Biochemist: The target, a glutathione-specific gamma-glutamylcyclotransferase from Pseudomonadota, offers greasy side chains ringed by arginines. How does an acid-rich, 84-residue minibinder cover the grease while accommodating the charge?

The target: MALLPRGQFWVFGYGSLMWSPCFSYREKRLARAHGYHRALCILSTRYRGTHKKPGLVMGLCAGGSCWGMAFRIGERDVRKALARLWYREMPRRVYQPRLVPIRLRGGRRLRALAFVADPSHSSYVHELDLHGRARLVAQGIGVRGPNVDYIRNTLDHMHEVGVRDPHLERVLDAALSLQQKERSSSAAAPLAGARAASRSSV

The starting binder: DDDDSDDDKYAERIALLLRAMAKAAMKYLKKLDGDDDDDDDDDDEDKEEMKKIAMKKFDKYMKNFDANDDGSVDKALKEAEKDQ

Modelled complex:
Amino acid sequence: MALLPRGQFWVFGYGSLMWSPCFSYREKRLARAHGYHRALCILSTRYRGTHKKPGLVMGLCAGGSCWGMAFRIGERDVRKALARLWYREMPRRVYQPRLVPIRLRGGRRLRALAFVADPSHSSYVHELDLHGRARLVAQGIGVRGPNVDYIRNTLDHMHEVGVRDPHLERVLDAALSLQQKERSSSAAAPLAGARAASRSSV
Amino acid sequence: DDDDSDDDKYAERIALLLRAMAKAAMKYLKKLDGDDDDDDDDDDEDKEEMKKIAMKKFDKYMKNFDANDDGSVDKALKEAEKDQ
Repeated sequence: MALLPRGQFWVFGYGSLMWSPCFSYREKRLARAHGYHRALCILSTRYRGTHKKPGLVMGLCAGGSCWGMAFRIGERDVRKALARLWYREMPRRVYQPRLVPIRLRGGRRLRALAFVADPSHSSYVHELDLHGRARLVAQGIGVRGPNVDYIRNTLDHMHEVGVRDPHLERVLDAALSLQQKERSSSAAAPLAGARAASRSSV
Repeated sequence: DDDDSDDDKYAERIALLLRAMAKAAMKYLKKLDGDDDDDDDDDDEDKEEMKKIAMKKFDKYMKNFDANDDGSVDKALKEAEKDQ
């Protein structure tokens, strides 16, 4: 009986790993994760928001399914890939490594390592509806820039690889609409200079 | 009809190893994002020190890791579990 190759190891990316893998890989394939879905379920209080105005970043949450990218790691690269993933994911402690069922484009089923949101972590947010998530995305600005830019960049890269996420698109659209309303309100008071001069005397 | 069962076993052992390593390292790590108010720039150097500690733990558990040797994976797992 032929032994299966050692070191065949798959990683599933549902966010930035899809366009910016931190590791060498032998193969990448579109894949659908089963039993987990992508969501803006992690508060960001540094990179895409602040403690006073938090933003949201993506996690993989129990339930449903989502499309993403599966990467096959060559056996000589497994330790290095794990080191890079550990460095990237461990300091946040908001994710747990788990083996997630996936189906590759073309039908092949396998299980891949994914970093799933930890629902017991204080940064985990599951109960917001579309508008609540849009509000946080609209306000969030952190050391890596606006939260809307994080979402837009993710959607742009997903679109380039043929992945659509209509819910994430709606959150972004709602967040941009909220931002436009606030700019229009500020611009609709074009005497902001006069108003600001009055307020600066307070 | 799924011939991926041995690949699944390998991936499962790696996922278990990473989970054990994460649990063992948790007592040495502080939150970087969350409900804490620790986004002071001086704290960035402390967070880099925590990252160094986390990578020292990774290197400890993965010292003799060999993707071609199930025994090395088992040893790494046992070492991480002892540190929990």

Structural biologist: Bear in mind that every structure and binding verdict here is computed, never measured.

Biochemist: Take the binder swaps Y10W and L29F.

Structural biologist: Predicted binding is essentially unchanged, so the start remains the working design. W10 keeps target F9 but loses G7 and Q8, while F29 adds target P91 and loses a backbone hydrogen bond to R93.

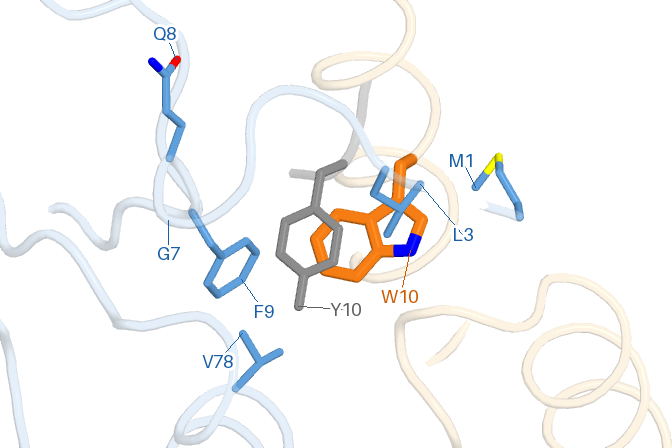
Y10W near target G7, Q8 and F9, with the old side chain gray, the new orange and the target blue. In every panel, a dashed line is a polar contact in that particular model; the text follows the consensus of the predictions, so the two can differ.

Biochemist: What about D2E, A54E and F58T?

Structural biologist: That mutant is a far poorer predicted binder, with no reliable placement on the target. F58 originally covers target L82, A83 and W86, and A54 also meets W86. Shrinking the ring and adding charge nearby plausibly spoils this hydrophobic patch.

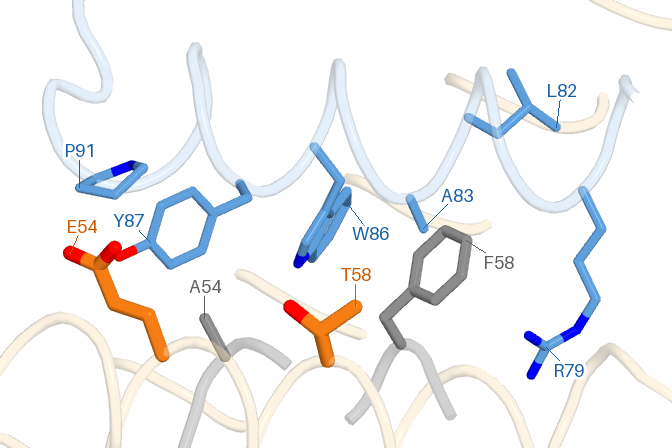
F58T and A54E laid onto the earlier pose, near target L82, A83, W86 and Y87.

Biochemist: And A22M, L29Q and D38N?

Structural biologist: They are predicted to be harmless, but aren't kept. M22 reaches beyond target W86 to P97, while Q29 lets go of R93, possibly offsetting that. N38 only grazes the target.

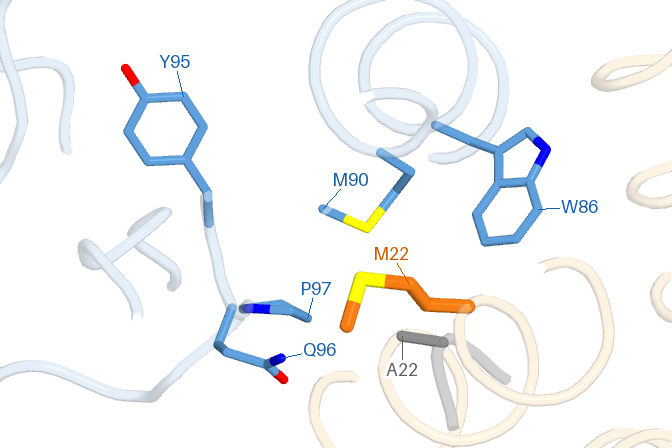
A22M near target W86, M90 and P97.

Biochemist: How do R19Y, L32K and D35S fare?

Structural biologist: They are predicted to weaken binding. Y19 removes a like-charge pairing with target R98 and lies against Q96 and P97, but K32 gives up the leucine's contact with target P91, perhaps the greater cost. Position 35 makes no lasting contact either way.

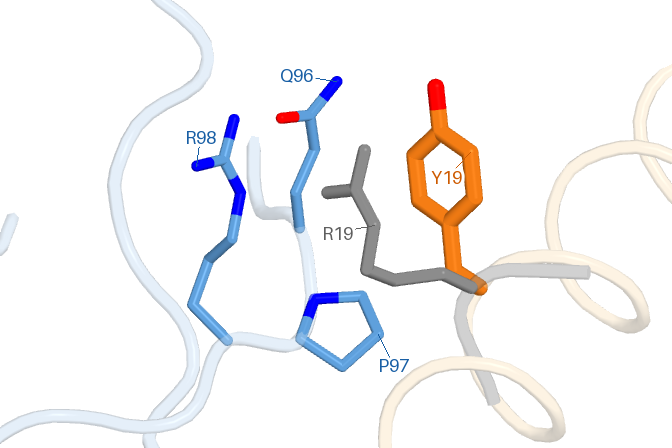
R19Y beside target Q96, P97 and R98.

Biochemist: M26W with K47R?

Structural biologist: This is a better predicted binder and becomes the working design. M26 merely brushes target R93, whereas the broad tryptophan ring rests against M90 and R93. R47 leans on target R92, despite positive charge there and at R46. Added packing may explain the gain, though neither swap is isolated.

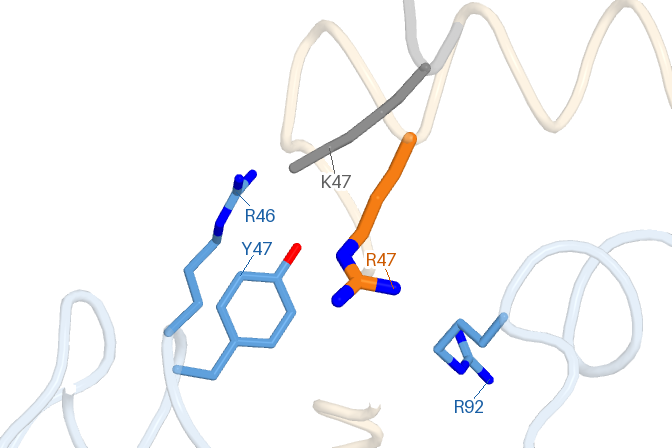
K47R among target R46, Y47 and R92.

Biochemist: What do A11Q, L18F and D40E do?

Structural biologist: Predicted binding stays level, and they are set aside. Q11 hydrogen-bonds to the target backbone at W10 and R111, F18 adds target W86 and F115, and E40 meets target H51. The binder shifts, and the extra contacts bring no evident benefit.

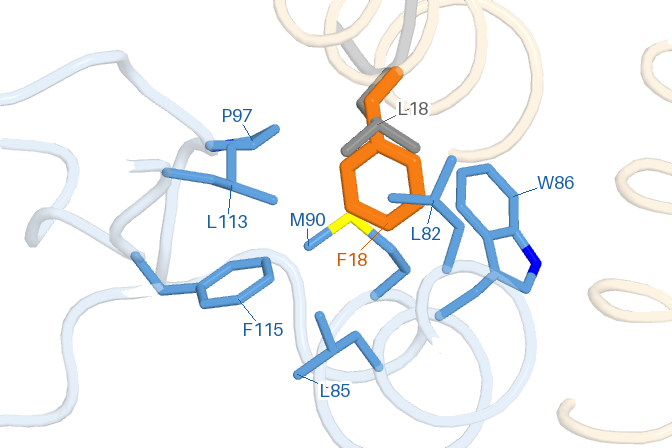
L18F amid target L82, W86, P97, L113 and F115.

Biochemist: Consider E12D, D33N and E48Q.

Structural biologist: The mutant is predicted to bind more weakly. D12 gains a salt bridge to target R111, and position 33 stays clear of the target. Q48, however, loses the glutamate's hydrogen bond to target Y87, suggesting that a charged acceptor suits that hydroxyl.

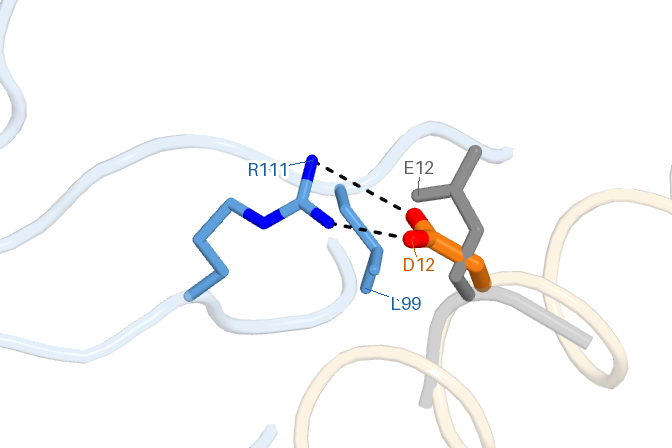
E12D beside target L99 and R111.

Biochemist: And E48L with F65D?

Structural biologist: They are predicted to be very harmful. Leucine cannot hydrogen-bond to target Y87, and D65 abandons the phenylalanine's seat on target V78 and R79. The binder moves and neighboring packing slips, so the ring may be an anchor.

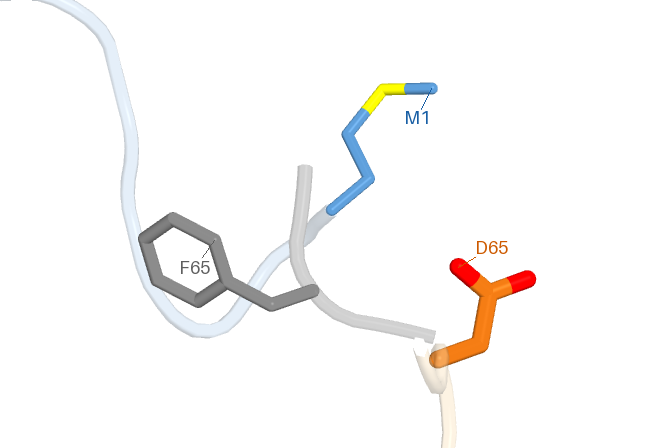
F65D near target M1, with the old binder laid onto the new pose.

Biochemist: D38A and A67L?

Structural biologist: They give a poorer predicted binder. Position 38 has no stable partner before or after. L67 touches target V78 as alanine does, but binder F65 loses V78, perhaps through crowding.

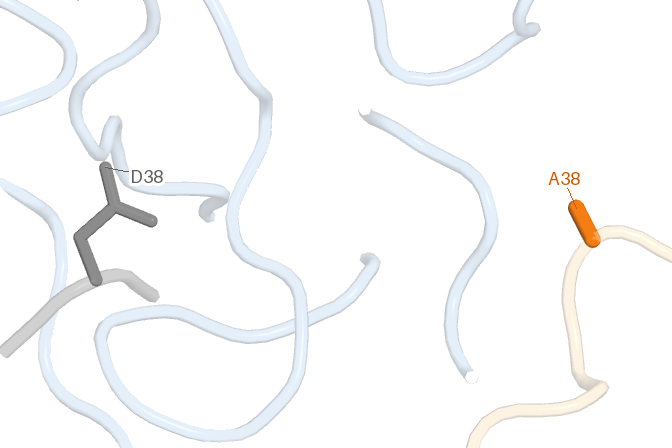
D38A, with the old binder laid onto the new pose and no target residue close enough to draw.

Biochemist: What happens with Y10R, A22M and D40E?

Structural biologist: They are predicted to strengthen binding, and all enter the working design. R10 releases target G7, and E40 only skims H51. M22 extends from target W86 to M90 and P97, plausibly filling hydrophobic space that alanine leaves empty. But A22M also appears in an earlier neutral mutant, so its companions may matter.

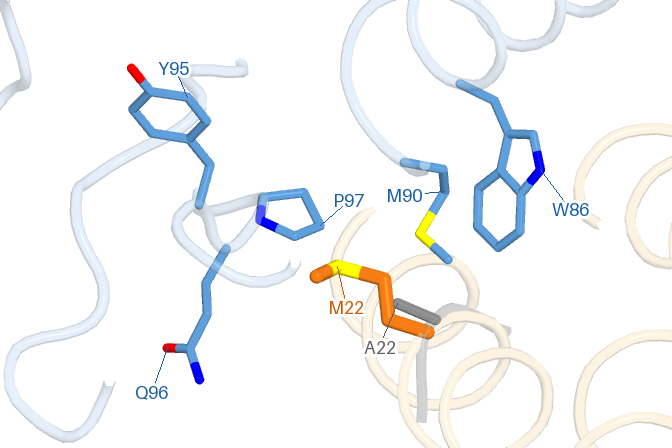
A22M against target W86, M90 and P97.

Biochemist: How about L18F, R19K and M55E?

Structural biologist: Together they are predicted to be harmful. F18 spreads onto target L82, L85, W86 and F115, but K19 loses the arginine's hydrogen bond to the backbone of target P97. E55 puts a charge where methionine lies against target Y87, and binder M22 slips off M90.

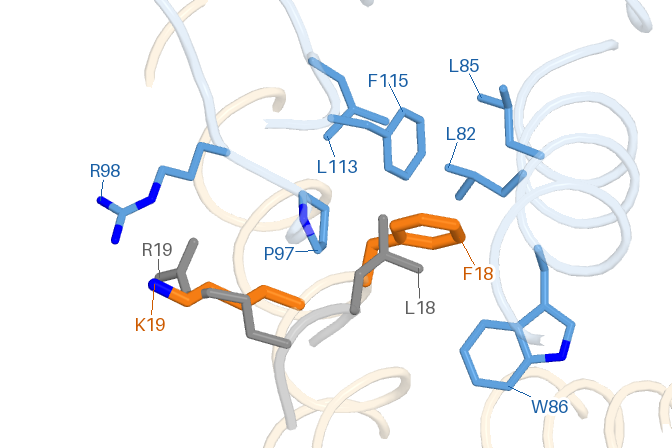
L18F and R19K near target W86, P97, R98 and F115.

Biochemist: And A11Q with M55E?

Structural biologist: Predicted binding weakens sharply. Q11 keeps target F9 and L99 and adds a backbone hydrogen bond. E55 still touches target Y87, but binder K51 loses Y87 and P91 as the pose changes. I suspect the glutamate, since partly burying a carboxylate is costly.

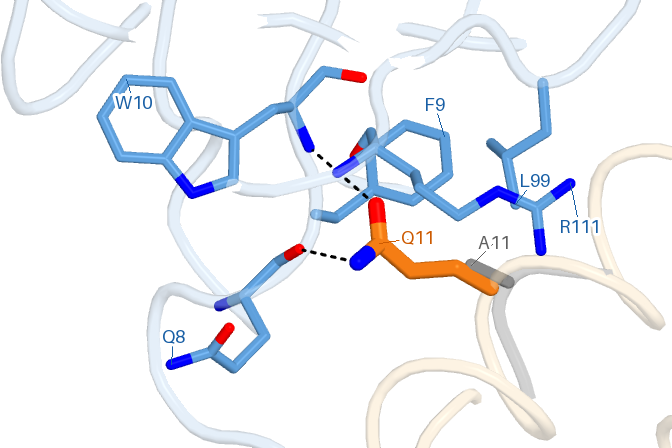
A11Q near target F9, W10 and L99.

Biochemist: L18F with D42M?

Structural biologist: This mutant is predicted to bind more tightly and becomes the working design. Where leucine reaches target P97 and L113, F18 also engages L82, L85, W86 and F115. M42, like the aspartate, hardly meets target R46. The ring's fuller fit is a likely contributor, although its earlier appearances bring no gain, so context seems important.

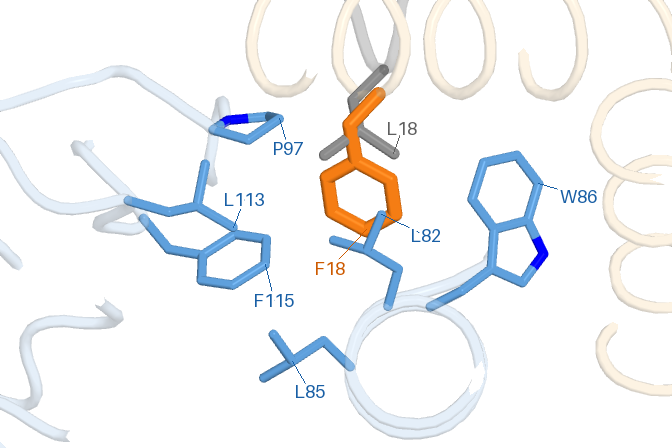
L18F among target L82, L85, W86, P97, L113 and F115.

Biochemist: What of A11Q and Q84L?

Structural biologist: They are predicted to be harmless, with no gain, and aren't adopted. Q11 settles onto target F9 and L99 and bonds to the backbone at W10 and R111, while binder W26 loses target R92. Position 84 stays unengaged.

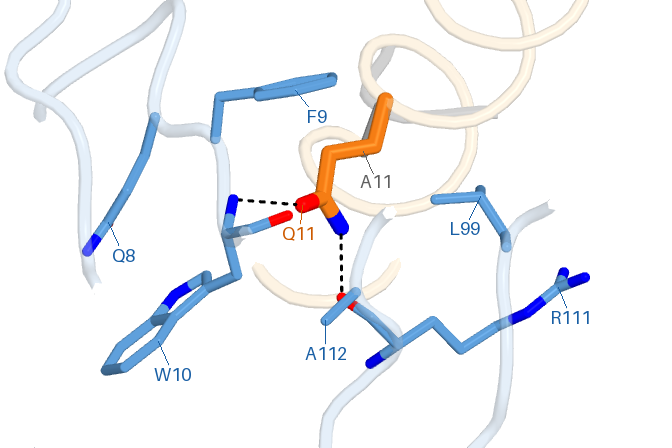
A11Q beside target F9, W10, L99 and R111.

Biochemist: And M50L with M55E?

Structural biologist: That is a much poorer predicted binder. L50 preserves the contact with target P91, but E55 loses the methionine's hold on target W86. Every mutant carrying M55E declines, which implicates it, although it never appears alone.

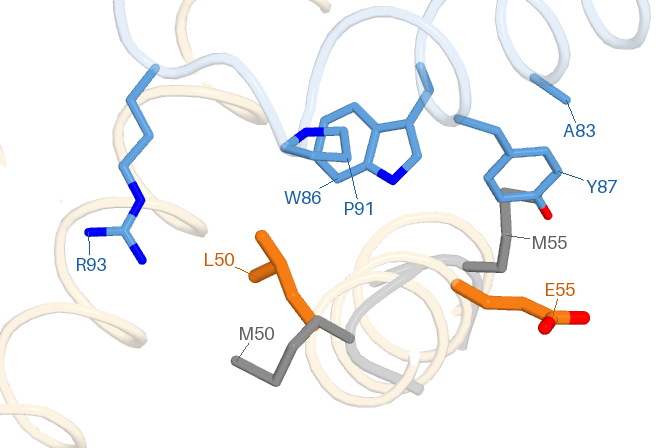
M55E and M50L near target W86, Y87 and P91.

Biochemist: Which design is best overall?

Structural biologist: The one carrying Y10R, L18F, A22M, M26W, D40E, D42M and K47R, a far better predicted binder than the start, with a confidently modelled interface.

Its sequence: DDDDSDDDKRAERIALLFRAMMKAAWKYLKKLDGDDDDDEDMDDEDREEMKKIAMKKFDKYMKNFDANDDGSVDKALKEAEKDQ

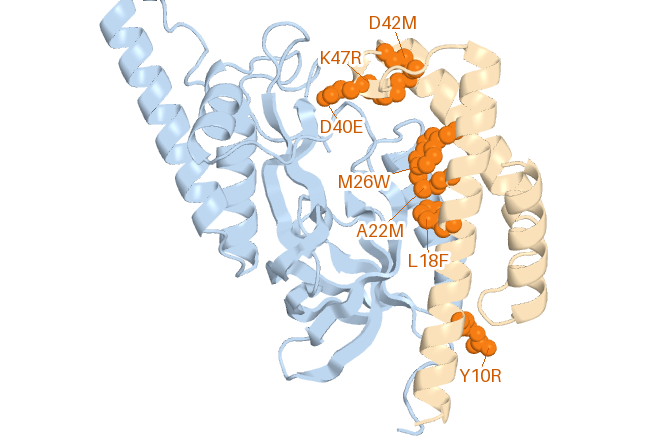
The final complex, target pale blue and binder pale orange, with side chains that differ from the start as orange spheres.

Biochemist: So what does this target want?

Structural biologist: The predictions favor a hydrophobic grip around target W86, with aromatics at binder positions 18 and 58 and methionines at 22 and 55. Binder W26 covers target M90 and R93, and F65 covers V78 and R79. Around the rim, they favor keeping binder R19 for the backbone of target P97 and E48 for Y87, while binder acids E12, E40, D44 and D59 pair with target arginines.

They disfavor acids at binder positions 54, 55 and 65, a small residue at 58 and bulk at 67, though each is inferred from combined swaps. Extra contacts, as at position 11, don't by themselves strengthen predicted binding.